Mutations in a minibinder against a calmodulin-alpha-like protein

The surface covered by the starting binder lies mainly in the C-terminal half of the target, a calmodulin-alpha-like protein from Protostomia. It is a patch of phenylalanine, methionine and other nonpolar side chains with an acidic rim, and the second and third helices of the 94-residue binder rest against it. All structures and effects here are predicted, and none comes from measurement.

Target: MADQLTVEEIEEIREGFNLFDKNEDGNIPITNLGLVMRSLGRNPTESELRDMITEIDIDKRGVVEFDDFLIMMERYMHNVSTENEIREAFRVFDPDGNGFLTVADLKDIMTTMGEQLSEEEVEEMIKDADVNNEGHINYNDYVTKMFQYQ

Starting binder: EEEIEELLEELLEEAERGRDDPEERRRDVREIVRILADMMRRGRRGFGFRDELPEEIRALVRELIIEDYREWRRRRRRRRRRRRFRRRRRRRRR

Here is the predicted structure of the unmutated complex.
């Protein structure tokens, strides 16, 4: 999230945000979200902006605090999926909709074509996902666990 | 439906065009995943991808999962210390 950005990225984002924080209160109107992002060289679609607004403006206050903007920008810049999108990605490999993948299935998926995951990383992922060591991965629970952080 | 299959084919072509731009590629992949999941949810078995998805699509979905898993690992290392920072910020608002 915001903790995963470099100092340089955070400062760039802060400078862009501050250009639109005319009252210097650490907030911008949520209607300016797209303008701030474009000033940072990004070009979100209208659909993306609506999704971001829905996620940020839970309390319907109409403003965005810098800390929340930074979190959203990290997700956008790294193209990190929402919880539902990752859950749906796992479902692509579970056409019967059972909610489970076998450990063997997960291994095959992640190692045969996965040039970015080593066998060690796959084993770590399996240990994180198969906490009961039963050979089945409840990926809905696993995705929920993935999105827990403090 | 055939309309959805045509949309998937268009999205796959766009993802291939954006291959050198990782931001656009991931955006296209997420859209592909969203469409696939909706097709599966609607019919459970009501569309033509019952047996096998094209390997190219499976590879893209796999890539999405891997990148998000690695991001989650990075966040897990740091999660507890950030809660203290937020509490101190609220206390210093005088």
């Amino acid at each position: 999230m915001a903790d995963q950005l470099t100092v340089e990225e955070i400062e760039e984002i802060r400078e862009g945000f501050n250009l639109f924080d005319k009252n210097e209160d650490g907030n911008i109107p949520i209607t300016n979200l797209g303008l701030v992002m474009r000033s940072l060289g990004r070009n979100p679609t209208e659909s993306e902006l609506r999704d971001m607004i829905t996620e940020i403006d839970i309390d319907k206050r109409g403003v965005v605090e810098f800390d929340d903007f930074l979190i959203m920008m990290e997700r956008y810049m790294h193209n990190v999926s929402t919880e539902n999108e990752i859950r749906e990605a796992f479902r692509v490999f579970d056409p019967d909709g059972n909610g489970f993948l076998t450990v063997a299935d997960l291994k095959d998926i992640m190692t045969t074509m996965g040039e970015q995951l080593s066998e060690e990383e796959v084993e770590e992922m399996i240990k994180d996902a198969d906490v009961n060591n039963e050979g089945h991965i409840n990926y809905n629970d696993y995705v929920t666990k993935m999105f827990q952080y403090q | 439906e055939e309309e959805i299959e045509e949309l998937l084919e268009e999205l796959l072509e766009e993802a291939e065009r954006g291959r050198d731009d990782p931001e656009e590629r991931r955006r296209d992949v997420r859209e592909i995943v969203r469409i696939l999941a909706d097709m599966m949810r609607r019919g459970r078995r009501g569309f033509g991808f019952r047996d096998e998805l094209p390997e190219e699509i499976r590879a893209l979905v796999r890539e999405l999962i891997i990148e998000d898993y690695r991001e989650w690992r990075r966040r897990r290392r740091r999660r507890r210390r950030r809660r203290r920072f937020r509490r101190r910020r609220r206390r210093r608002r005088r």

Each variant is built on and compared with the parent sequence, the best design up to that point. Mutations are always in the binder.

Variant 1. Carrying Arg58 to Met, Arg79 to Gln and Arg82 to Ser, the binder forms a predicted interaction that about matches that of the parent sequence. Met58 keeps the contact with target Phe93 and adds Val92. Gln79 only grazes target Tyr149, and Ser82 gives up a salt bridge to target Asp3. The gains and losses may cancel, or each may matter little. The parent sequence is retained.

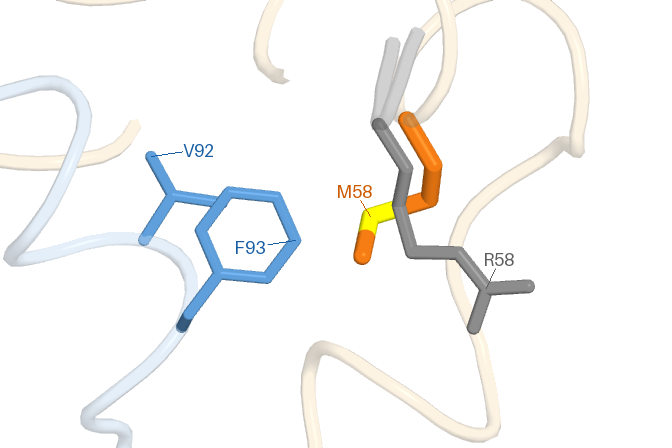
Arg58 to Met beside target Val92 and Phe93, with the old side chain gray, the new one orange and target residues blue. Each close-up shows one of several predicted models, with close polar atoms joined by dashes; the text goes by what most predictions agree on, which may be fewer bonds.

Variant 2. For Arg44 to Lys, Ile65 to Met, Asp68 to Ser and Arg73 to Lys, the prediction is probably no real difference in affinity, although the binder shifts. Met65 packs against the same target residues as isoleucine (Ala89, Phe90, Phe93 and Met110), so this site appears to accept a flexible nonpolar chain. Ser68 loses a hydrogen bond to target Ser81, Lys73 keeps the salt bridge to target Glu124 but not Glu121, and position 44 has no lasting contact. None is carried forward.

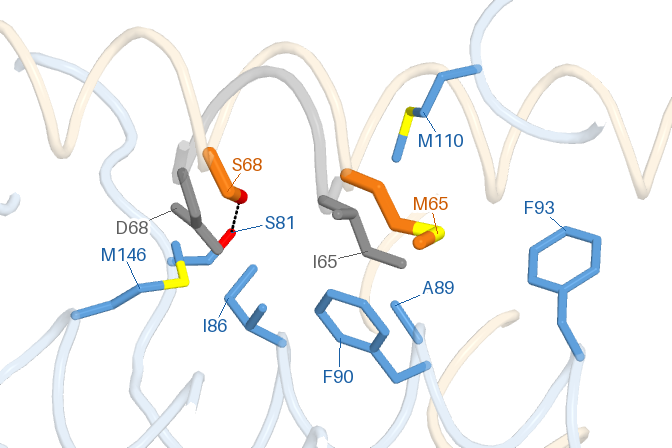
Ile65 to Met and Asp68 to Ser, with target Ser81, Ile86, Phe90, Phe93 and Met110.

Variant 3. With Asp68 to Arg and Tyr69 to Trp swapped in, the design ends up a stronger predicted binder. Arg68 gives up target Ser81 but reaches beyond Ile86 to Met146 and Phe147, donating a hydrogen bond to the Met146 backbone. Tyr69 engaged only target Met125, whereas Trp69 also lies against Glu121 and Glu124 and hydrogen bonds to Asp128. The pose shifts. Both side chains pair nonpolar bulk with a hydrogen bond donor, which plausibly suits the border between patch and rim. This becomes the parent sequence.

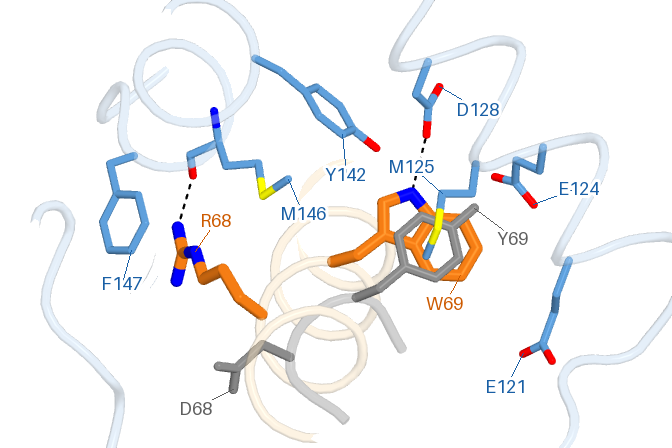
Tyr69 to Trp and Asp68 to Arg, with target Glu121, Glu124, Met125, Asp128, Met146 and Phe147.

Variant 4. The binder is modified through Glu23 to Gln, Leu53 to Tyr, Arg62 to His and Arg78 to Glu, and its predicted affinity falls. His62 still packs against target Ile109, Met110 and Met113 but lacks the hydrogen bonds arginine made to the backbone of Thr112, Met113 and Glu115. In the shifted pose, binder Arg41 also loses its salt bridge to target Glu88. These losses probably outweigh the new contacts of Gln23 with target His78 and Tyr53 with target Val92. Position 78 has no stable contact in either form. The variant is discarded.

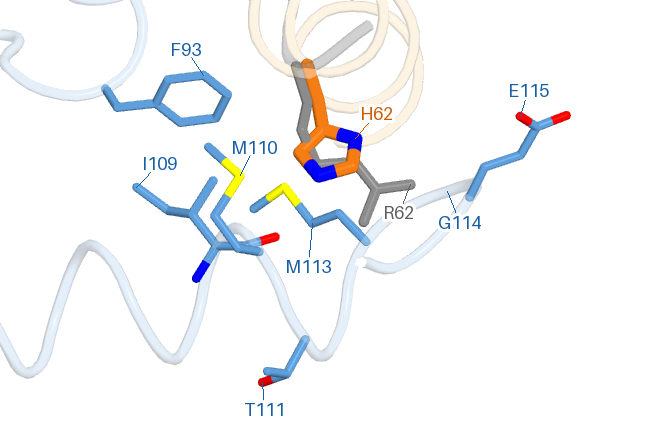
Arg62 to His, with target Ile109, Met110, Met113, Gly114 and Glu115.

Variant 5. The variant with Arg41 to Asn, Arg58 to Leu and Arg93 to Tyr is predicted to bind more avidly than the parent sequence. Leu58 forfeits a salt bridge to target Asp108 but packs against Met113 as well as Phe93, a setting suited to a nonpolar side chain. Asn41 trades a salt bridge to target Glu88 for a hydrogen bond to Arg91, perhaps also easing repulsion from that arginine. Position 93 makes no persistent contact before or after. All three are carried forward, their separate shares unknown.

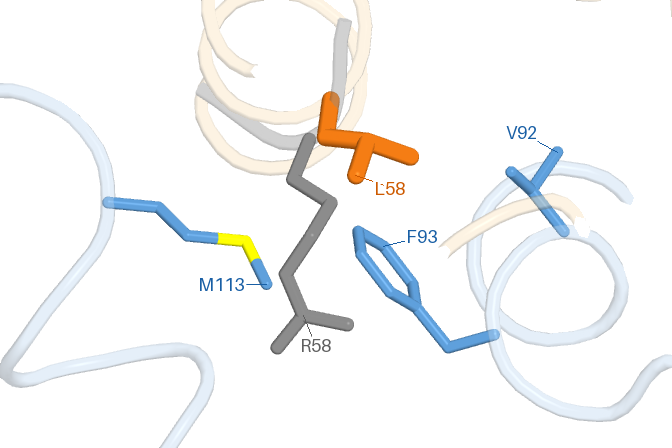
Arg58 to Leu, with target Val92, Phe93 and Met113.

Variant 6. If Arg30 to Glu and Val61 to Ala are applied, predicted binding goes down sharply. Arg30 formed a salt bridge with target Glu85, while Glu30 brings a like charge and hardly meets it. Ala61 keeps the target neighbors of valine (Ala89, Val92 and Phe93) but presumably fills the space less well. The binder shifts, and its Val33 and Leu36 lose contact with target Glu88 and Val92, respectively. Either mutation could be responsible, and neither is kept.

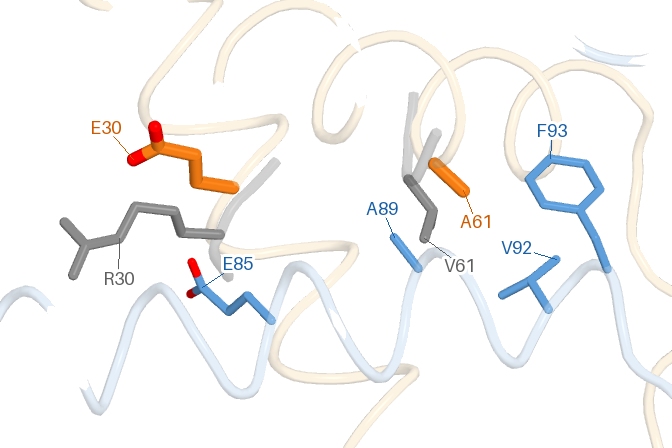
Arg30 to Glu and Val61 to Ala, with target Glu85, Ala89, Val92 and Phe93.

Variant 7. Carrying Arg62 to Tyr, Ile65 to Phe, Arg75 to Asp and Phe85 to Ile, the binder forms a far weaker predicted interaction than the parent sequence. No reliable pose emerges, so only the old contacts offer clues. Tyrosine is unlikely to reproduce the backbone hydrogen bonds of Arg62, and phenylalanine may crowd the site Ile65 occupied against target Phe90 and Met110. Binder positions 75 and 85 had little or no contact. The parent sequence stands.

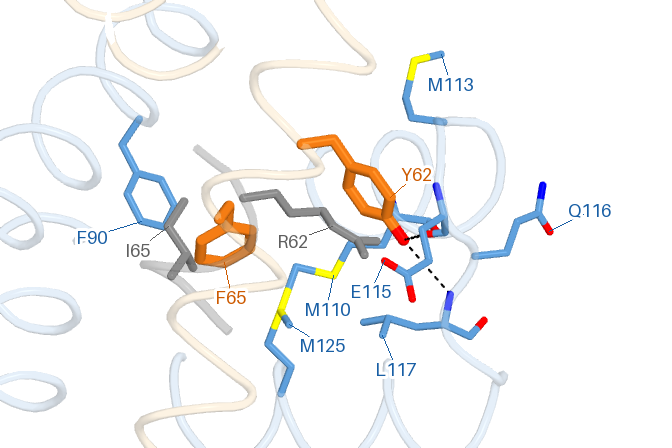
Arg62 to Tyr and Ile65 to Phe, with target Phe90, Met110, Met113 and Glu115.

Variant 8. For Ala37 to Val, Ile66 to Leu, Glu71 to Leu and Arg74 to Phe, the prediction is probably a gain in affinity. Arg74 had no regular partner, but in the shifted pose Phe74 packs against target Glu12, Glu15, Gly16 and Leu40, with Leu71 brushing the same area. Val37 adds target Arg91 to its contact with Glu88, while Leu66 keeps target Leu117 and loses Met110. Added burial in the target's N-terminal half is a plausible cause, though no mutation is tested alone. All four enter the parent sequence.

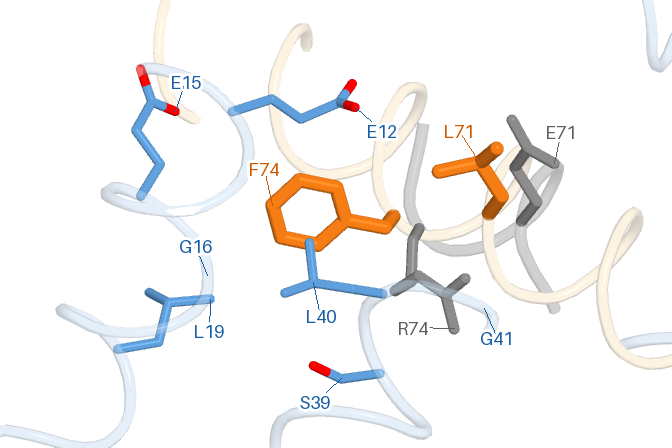
Arg74 to Phe and Glu71 to Leu, with target Glu12, Glu15, Gly16, Leu40 and Gly41.

Variant 9. With Arg62 to Asn, Trp69 to Ile and Arg70 to Thr swapped in, the design ends up a much weaker predicted binder. Asn62 hydrogen bonds to the backbone of target Ile109 and Met113, but its packing shrinks to Ile109. Ile69 remains on nonpolar residues without the hydrogen bonds of tryptophan to target Asp128 and Tyr142. Thr70 loses salt bridges to target Glu115 and Glu121 and a hydrogen bond to Asn43. The shorter side chains seem unable to span both patch and rim, and the variant is dropped.

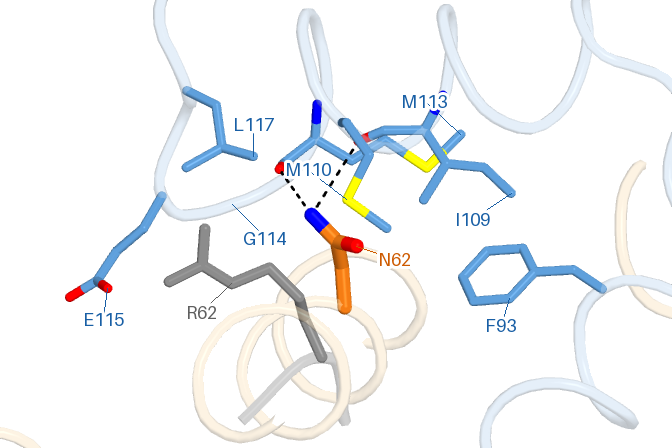
Arg62 to Asn, with target Ile109, Met110, Met113, Gly114 and Glu115.

Variant 10. The binder is modified through Glu67 to Leu and Trp72 to Tyr, and its predicted affinity holds about steady. Leu67 loses a hydrogen bond to the backbone of target Asn43 but packs against Asn43 and Arg38. Tyr72 stays on target Lys145 and Met146, exchanges Asp128 for Tyr149, and loses a hydrogen bond to the Lys145 backbone. New packing may offset the lost bonds. The parent sequence is unchanged.

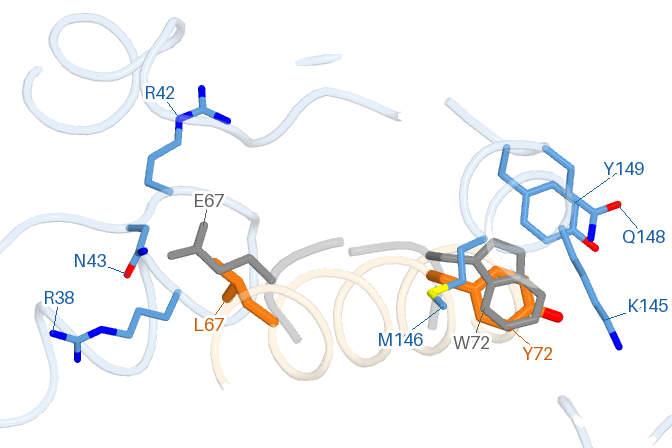
Trp72 to Tyr and Glu67 to Leu, with target Arg38, Asn43, Lys145, Met146 and Tyr149.

Variant 11. The variant with Asn41 to Gln, Leu58 to Met, Ala59 to Ser and Arg77 to His is predicted to bind less avidly than the parent sequence. Gln41 loses the hydrogen bond to target Arg91, Ser59 makes only glancing contact with target Met113 where alanine packed, and His77 replaces a salt bridge to target Glu124 with a hydrogen bond. Met58 keeps the partners of leucine, but binder Arg50 lets go of target Thr112 and Met113. Several small losses probably add up, and none of the mutations is kept.

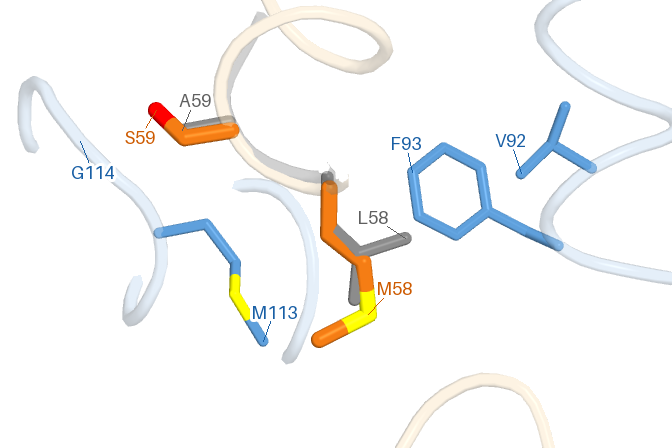
Leu58 to Met and Ala59 to Ser, with target Val92, Phe93, Met113 and Gly114.

Variant 12. If Asp20 to Gly, Val33 to Ile, Met40 to Leu and Arg79 to Met are applied, predicted binding goes up. Gly20 removes a negative charge near target Asp51, and Ile33 extends from target Glu88 to Ala89. Met79 packs against target Tyr149, where arginine engaged Gln150. Leu40 keeps target Arg91 and Pro95 but loses Val92. Relief of repulsion and better nonpolar fit could each contribute. This becomes the parent sequence.

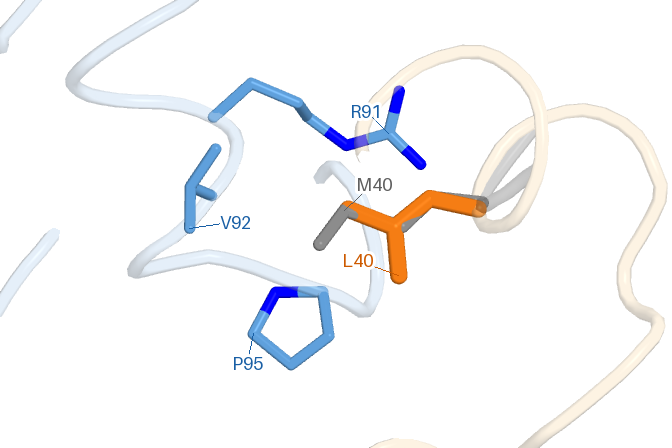
Met40 to Leu, with target Arg91, Val92 and Pro95.

Variant 13. Carrying Pro22 to Asp, Phe47 to Gln, Leu58 to Arg and Ile65 to Trp, the binder forms a far weaker predicted interaction, with no dependable pose. Pro22 had rested on target Arg75 and Tyr76, and Phe47 had no lasting contact. Arg58 was compatible with a defined pose in earlier designs, so suspicion falls more on Trp65, whose rings may not fit against target Phe90 and Met110. The variant is discarded.

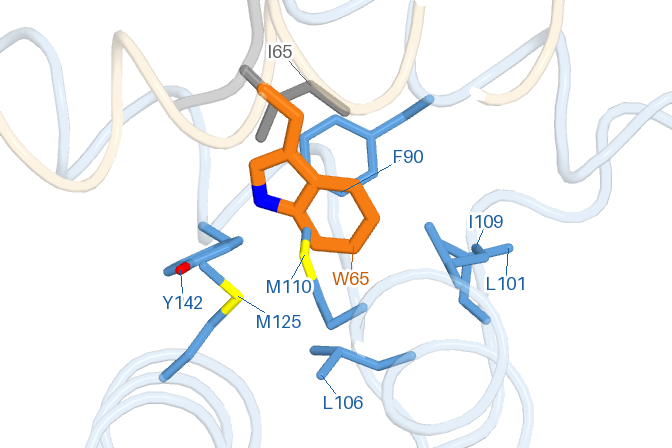
Ile65 to Trp, with target Phe90, Ile109, Met110 and Met125.

Variant 14. For Leu40 to Met and Glu67 to Leu, the prediction is probably a loss in affinity. Met40 regains target Val92, Leu67 again gives up the hydrogen bond to the target Asn43 backbone, and binder Arg25 loses its salt bridge to target Glu48. Leu67 came at no net cost in variant 10, which hints at a preference for leucine at position 40, although the contacts there do not explain one. The parent sequence is retained.

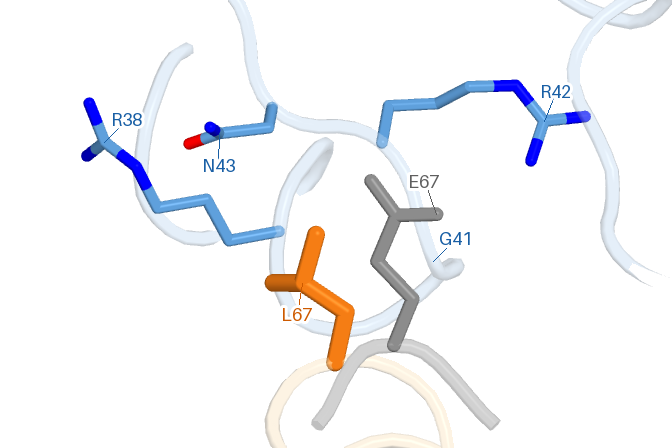
Glu67 to Leu, with target Arg38, Gly41, Arg42 and Asn43.

Variant 15. With Pro22 to Ile, Ile33 to Lys and Ile65 to His swapped in, the design ends up a much weaker predicted binder that cannot be placed with confidence. Lys33 puts a charge where isoleucine packed against target Glu88 and Ala89, His65 brings a polar ring to the nonpolar patch, and Ile22 replaces the proline on target Arg75 and Tyr76. All three variants with a ring at position 65 fare very poorly, though each has other mutations. None of these is kept.

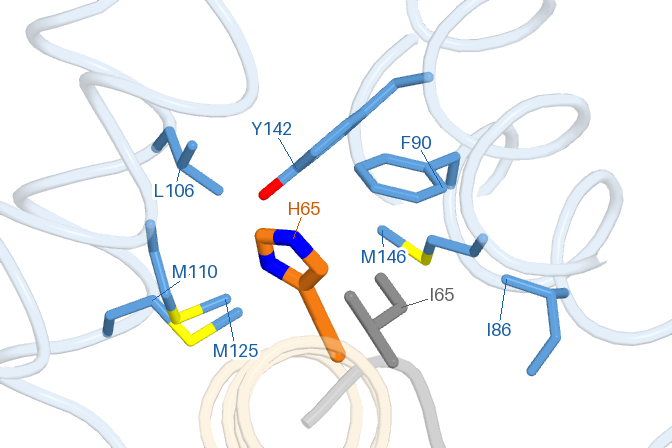
Ile65 to His, with target Ile86, Phe90, Met110 and Met125.

The best design overall is variant 12, which accumulates the mutations of variants 3, 5, 8 and 12. It has a confidently modelled interface and is predicted to bind far better than the starting binder.

Final binder: EEEIEELLEELLEEAERGRGDPEERRRDVREIIRILVDMLNRGRRGFGFRDELPEEILALVRELILERWRLWRFRRRRMRRRRRFRRRRRRRYR

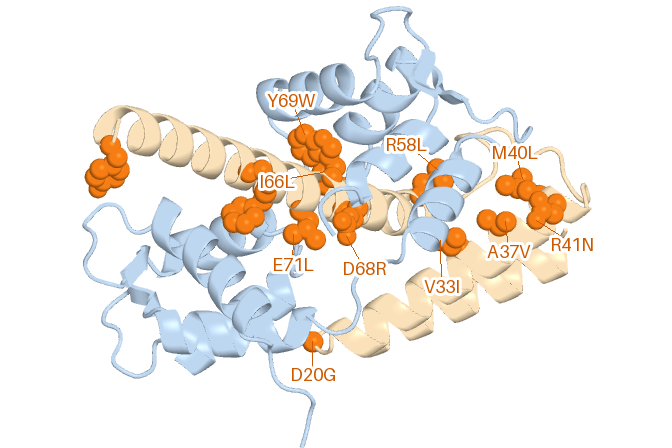
The final complex, with the target pale blue, the binder pale orange and side chains that differ from the start as orange spheres.

Because mutations come in groups, preferences at single positions remain inferences. On the target patch around Ala89, Phe90, Phe93, Met110 and Met113, the predictions favor aliphatic side chains: binder Leu58, Val61 and Ile65, with methionine tolerated at 65. Beside them, they favor long hydrogen bond donors that also pack: binder Arg62 at the target loop around Met113, Arg68 at target Met146 and Trp69 at target Met125 and Asp128.

The acidic rim appears to want positive charge, with binder Arg30 facing target Glu85, Arg70 facing Glu115 and Glu121, and Arg77 facing Glu124. At the edges, the favored designs carry Ile33, Leu40 and Asn41 along the target stretch from Glu88 to Pro95, and Phe74 against the target's N-terminal half. The predictions argue against rings at binder position 65, replacing Arg62, shortening positions 61, 69 and 70, and placing acidic side chains opposite the target's own.